Designing a minibinder against a Lacticaseibacillus DUF1659 protein

A phenylalanine, set among alanines, a leucine and an isoleucine on one helix, marks the site on this DUF1659 domain-containing protein from Lacticaseibacillus. Beside the helix lie a strand and an acidic loop.

Target sequence: MSRNITSQTIVYTLTDPENEAFKQVRRMNNVDPDAKDEELLAIGQAFAKLYPNAALTSTVLQQQAAIVA

Starting binder, 93 residues: GKSTTKYLIVDVEKDKKGNVTTTFRLVEKDKKGNVISDKAEPYTKKNVKKVVSLLFGVDESSATAEILVVLVKLLANLPGPPPNTLTIDLTDQ

That phenylalanine is the target's F47. Initially, the binder's second helix lies against the target's I43, A46, F47 and L50, while its fourth strand pairs with the target's R27 and N29. All structures and outcomes here are computed, not measured, and reflect how a model rates the predicted interface. Each variant is compared with the parent, the best design so far.

1. I88→F, in the binder's fourth strand, makes predicted binding weaker. The parent's isoleucine rests against the target's M28 and F47, whereas the variant cannot be placed reliably. An aromatic ring may be too bulky for that space. The parent stays.

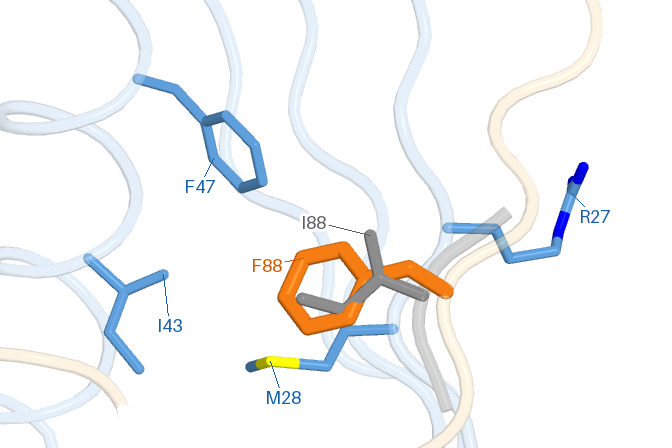
I88→F near target M28, I43 and F47, with the old side chain gray, the new one orange and target residues blue. In every panel, a dashed line is a polar contact in that particular model; a bond that most other predictions lack is treated as absent in the text.

2. With T44→S in a binder loop and L54→E in its first helix, the modelled interface improves. Neither position holds a steady contact with the target before or after, so contacts explain neither the gain nor which change supplies it. Both pass into the new parent.

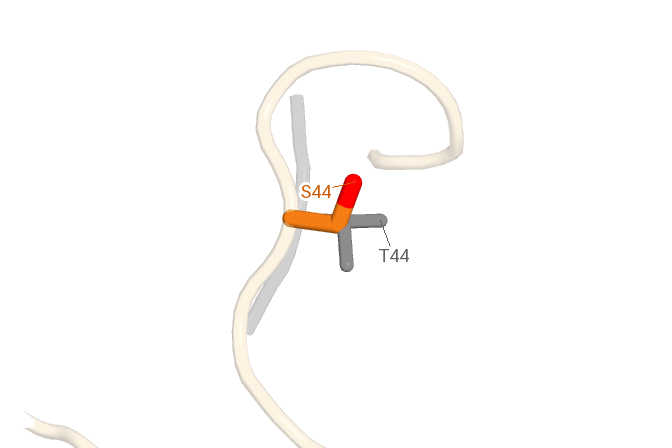
T44→S, with no target residue close enough to draw.

3. Q93→N, at the binder's C-terminus, leaves predicted binding about the same. The glutamine has no consistent partner, and the shorter asparagine only grazes the target's Q24. The parent keeps Q93.

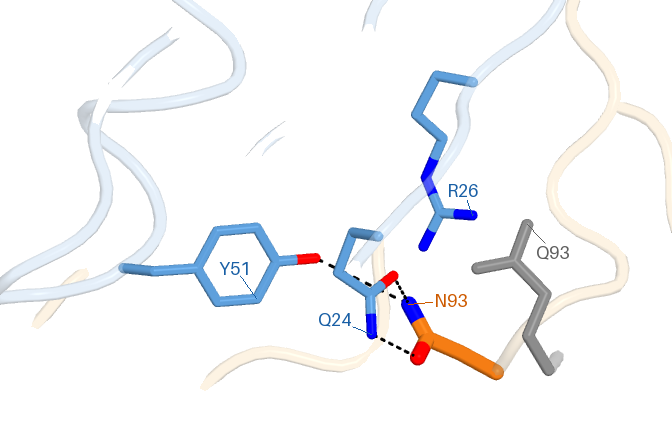
Q93→N near target Q24, R26 and Y51, with the old binder laid onto the new pose.

4. D89→T, in the fourth strand, makes the binder far less likely to bind, by the model. The aspartate pairs backbone to backbone with the target's R27, but the variant has no dependable pose. Threonine could make the same backbone bond, so the side chain presumably matters, perhaps through its shape or its charge near the target's arginines. The change is dropped.

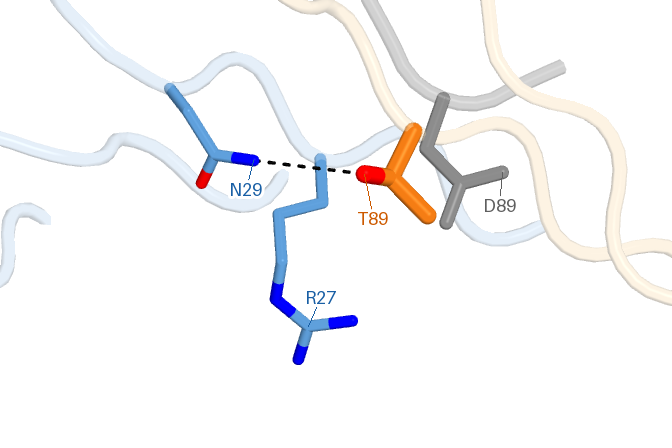
D89→T beside target R27 and N29.

5. L71→G in the second helix and T85→I in the fourth strand are together strongly disfavored by the calculation. In the parent, L71 meets the target's I43 and T85 makes a backbone hydrogen bond to its N30. The variant finds no convincing placement. Glycine removes a hydrophobic side chain and tends to destabilize helices, but either change could be responsible. Neither is kept.

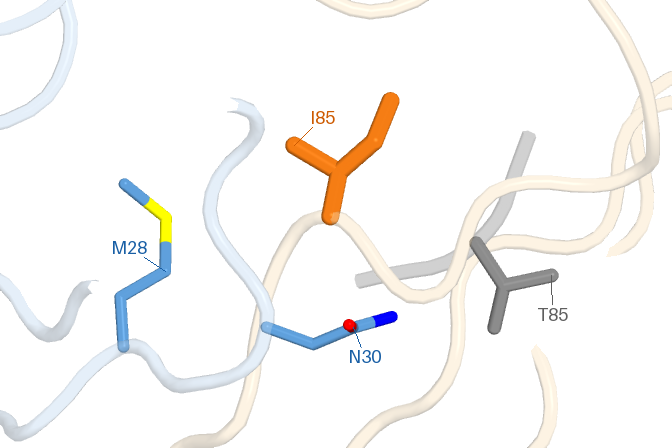
T85→I near target M28 and N30, with the variant laid onto the parent's pose.

6. Q93→G makes no appreciable difference to predicted binding. Neither residue engages the target steadily, although the binder's L78 loses touch with the target's A35. The terminal side chain appears dispensable, and the parent stands.

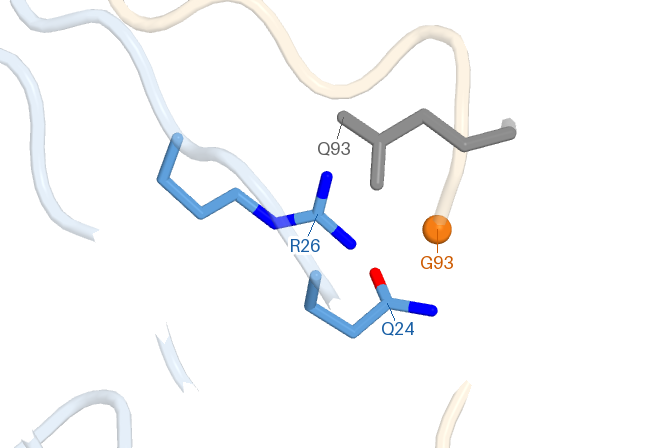
Q93→G near target Q24 and R26, with the old binder laid onto the new pose.

7. The variant carrying L71→N alone is predicted to bind far more weakly. Leucine covers the target's I43; with asparagine, the model cannot settle on a pose. A polar amide is probably costly to bury against this nonpolar helix face, so L71 stays.

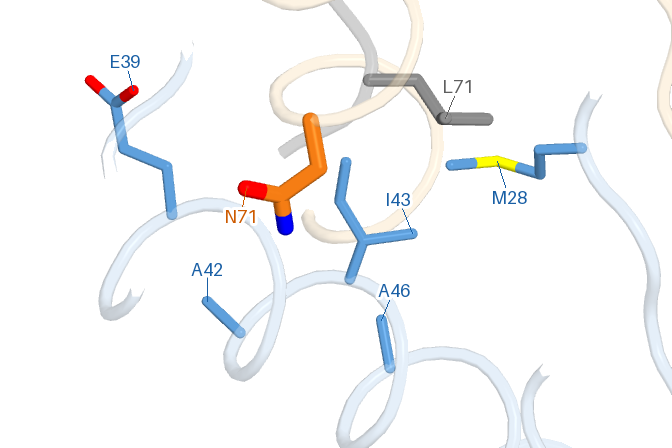
L71→N among target M28, E39, A42, I43 and A46.

8. With S62→F in a binder loop and I67→M in the second helix, the modelled interface deteriorates sharply. The parent's S62 merely brushes the target's K49, L50 and P52, while I67 nestles against its A46, F47 and L50. The variant yields no trustworthy pose. Added bulk at the rim or a poorer fit of flexible methionine could explain this, and both changes are discarded.

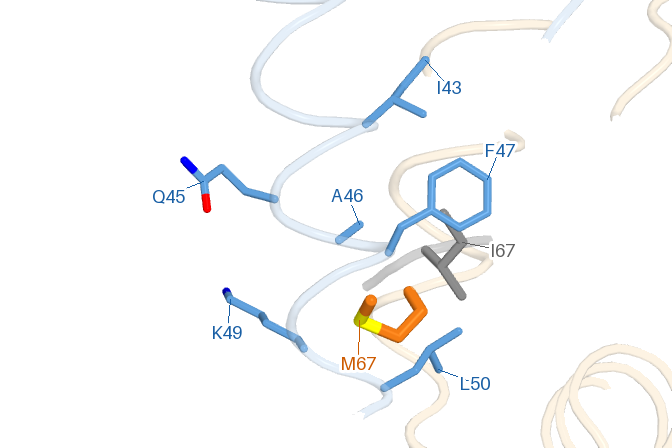
I67→M near target A46, F47, K49 and L50.

9. V70→E, in the second helix, makes predicted binding stronger. Valine touches the target's I43; glutamate instead lies against its A46 and forms a salt bridge with its K49. The binder shifts, bringing L71 onto the target's A46 and F47 while F56 leaves the interface contacts it had with target F47 and L50. Charge pairing and the reseated helix may both help. This variant becomes the parent.

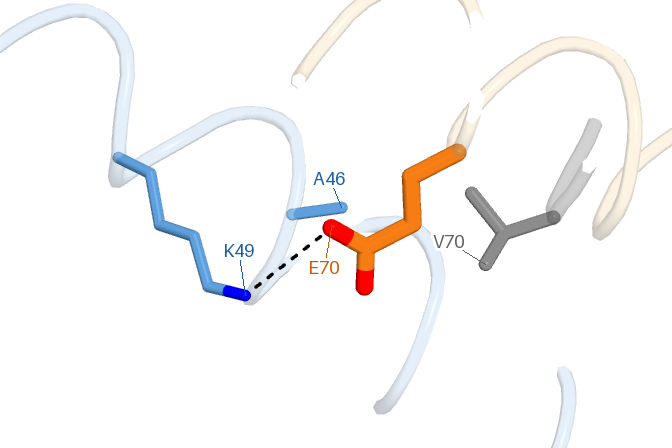
V70→E with target A46 and K49, with the old binder laid onto the new pose.

10. K31→D in a binder loop, combined with D89→E, is disfavored by the calculation. Position 31 has no stable target contact either way. E89 preserves the backbone pairing with the target's R27 but loses the aspartate's packing against R26. The pose moves, breaking the bridge from binder E70 to target K49. Keeping a negative charge at 89 does not suffice in this pair, though K31→D may share the blame. The parent stays.

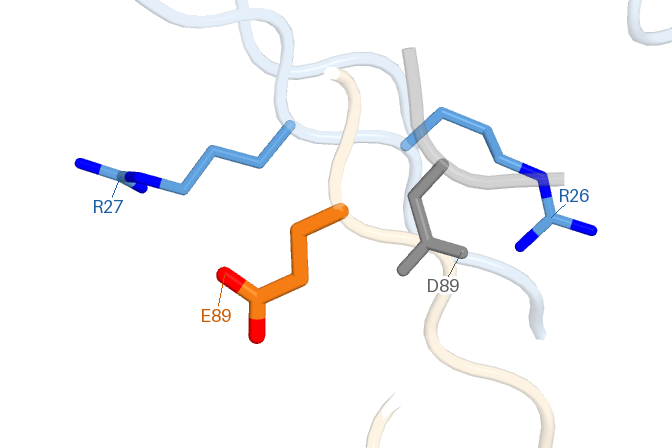
D89→E beside target R26 and R27.

11. E70→Y, together with L78→Y in the loop after the second helix, leaves the modelled interface about as good as before. Y70 gives up the salt bridge and lies over the target's A42 and A46. Y78 trades leucine's contacts with target M28, E39 and I43 for D32, D34 and A35. In the shifted pose, new packing may offset what is lost. Neither change is adopted.

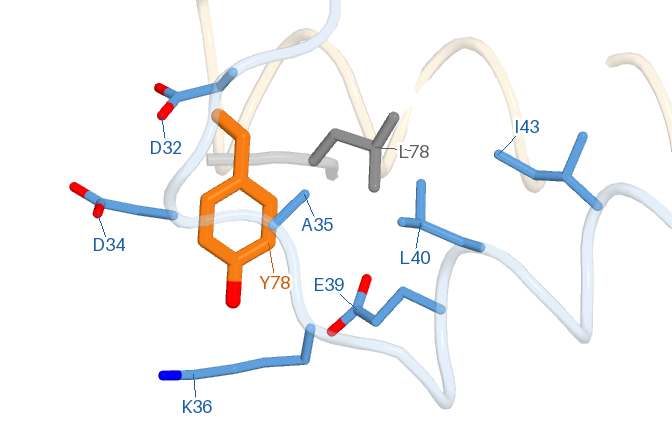
L78→Y near target D32, D34, A35, E39 and I43.

12. Predicted binding is much weaker with L71→A and L78→N. Alanine retains the target's I43 but no longer reaches A46 or F47. Asparagine touches the target's D32 in place of M28, E39 and I43. The binder moves and loses its bridge to target K49. Reduced hydrophobic coverage is a plausible cause, though the changes cannot be separated. Both leucines remain.

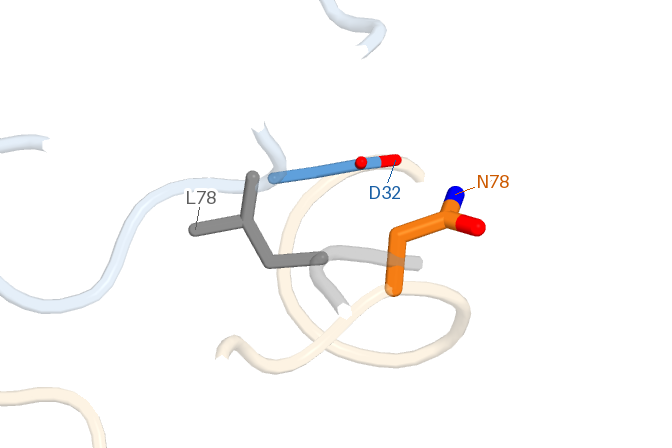
L78→N beside target D32, with the old binder laid onto the new pose.

13. With P42→K, in its third strand, the binder is predicted to bind much more tightly. Neither residue has a steady target contact. Elsewhere, binder L78 exchanges target E39 for L40 and binder T85 regains its hydrogen bond to target N30, while some other packing is lost. These small rearrangements hardly explain the gain; replacing proline may stabilize the binder's own sheet by restoring a backbone NH. K42 joins the parent.

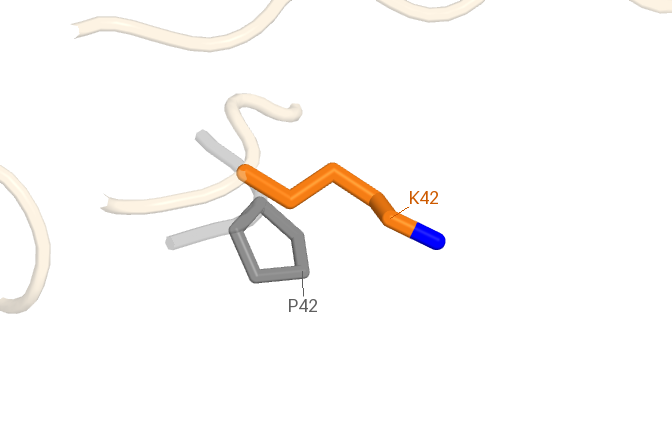
P42→K, with no target residue close enough to draw.

14. L74→F in the second helix, paired with L78→R, makes binding less likely, by the model. Where L74 touches the target's A42 and I43, phenylalanine spreads across V31, A35, E39, L40 and I43. Arginine forms salt bridges with target D32 and E39 but abandons leucine's contacts with M28, V31, L40 and I43. The pose shifts, and binder E66 replaces E70 as the partner of target K49. The new charge pairs apparently fail to repay the disturbed packing, so neither change is kept.

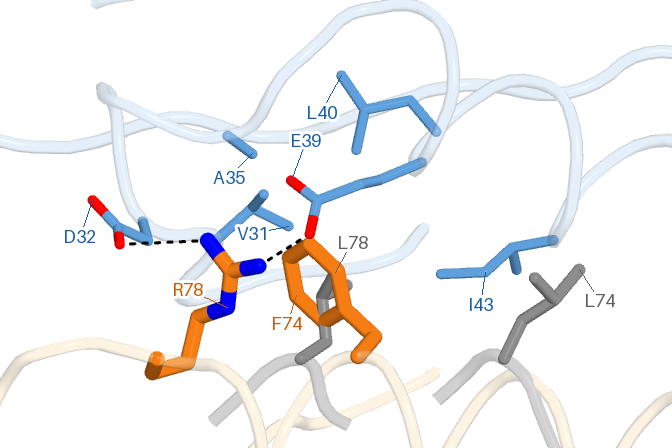
L78→R and L74→F near target V31, D32, E39 and I43, with the old binder laid onto the new pose.

15. V51→T, in the first helix, has little effect on predicted binding. The side chains are similar in shape, and neither makes lasting contact with the target. The parent is unchanged.

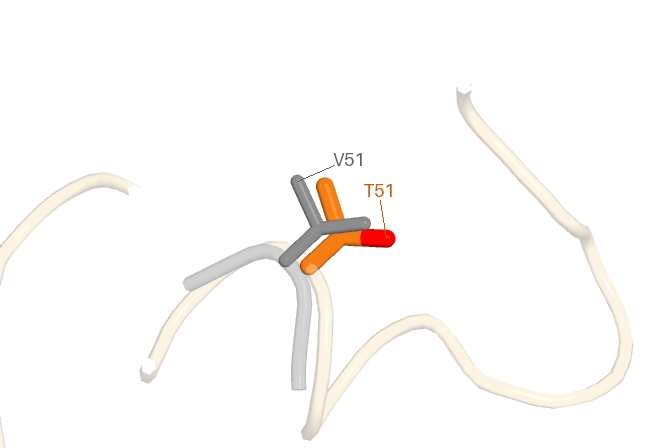
V51→T, with no target residue close enough to draw.

16. L75→K, in the second helix, makes the modelled interface deteriorate greatly. Leucine sits against the target's I43, whereas lysine finds no steady partner. The binder shifts, losing the contact from L68 to target L50 and the bridge from E70 to target K49. A charged group probably cannot be accommodated beside I43, and L75 is retained.

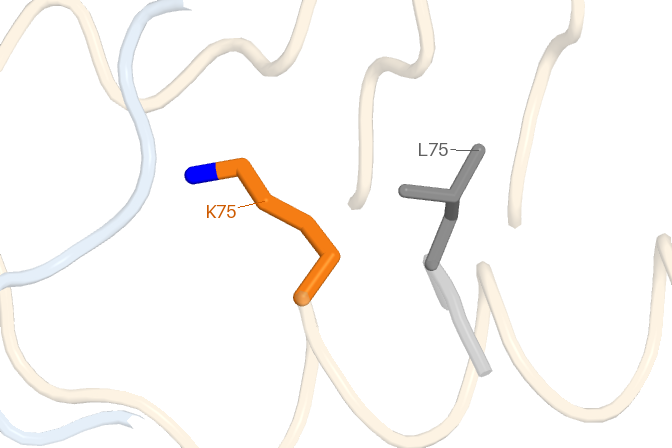
L75→K, with the old binder laid onto the new pose and no target residue close enough to draw.

17. T64→D in the second helix and G80→H in the following loop are together favored by the calculation. Position 64 only skims the target's L50 before and after, and histidine loses glycine's faint contact with target D32. Nearby, binder P79 settles against target D32 and D34, while L78 gains E39 and releases M28 and L40. An adjusted loop may contribute, but neither change can be credited alone. Both are kept.

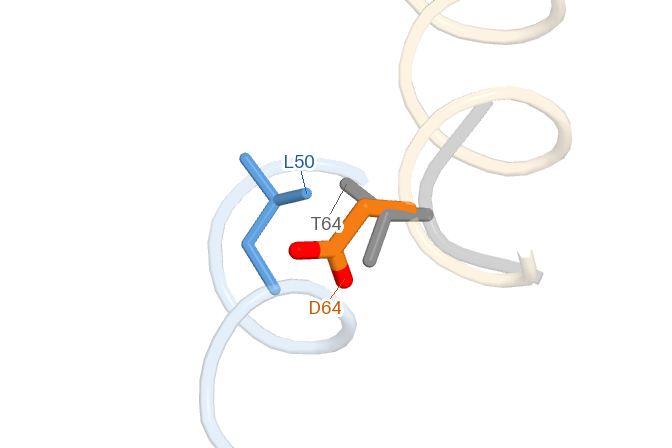
T64→D beside target L50.

This last variant is the best overall, carrying P42→K, T44→S, L54→E, T64→D, V70→E and G80→H. Its modelled interface is confident, and predicted binding is much stronger than at the start.

Final binder: GKSTTKYLIVDVEKDKKGNVTTTFRLVEKDKKGNVISDKAEKYSKKNVKKVVSELFGVDESSADAEILVELVKLLANLPHPPPNTLTIDLTDQ

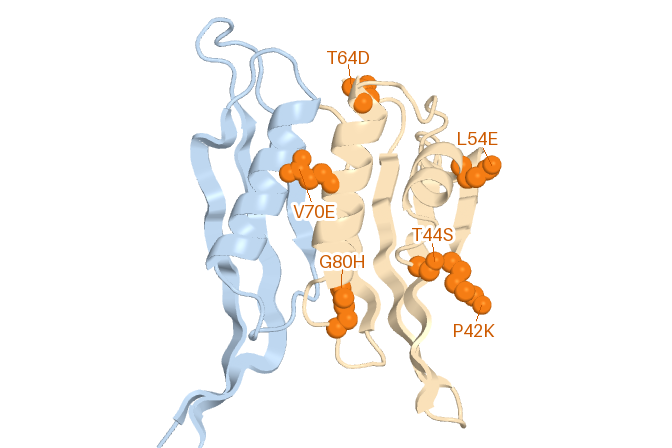
The final complex, with the target pale blue, the binder pale orange and side chains that differ from the start as orange spheres.

Against this target, the predictions favor hydrophobic coverage of the helix face formed by A42, I43, A46, F47 and L50, supplied by binder I67 and leucines 68, 71, 74, 75 and 78. At the rim, they favor glutamate at binder position 70, facing target K49. They also favor a binder strand paired with target R27 and N29, with L86 and I88 against M28 and aspartate at 89. Away from the interface, lysine is preferred to proline at binder position 42, while the side chain at 93 matters little. The calculations argue against polar or charged replacements for binder L71 and L75, an aromatic ring at 88 and threonine at 89. Small residues at 71 and asparagine or arginine at 78 also look unpromising, although they appear only alongside other changes.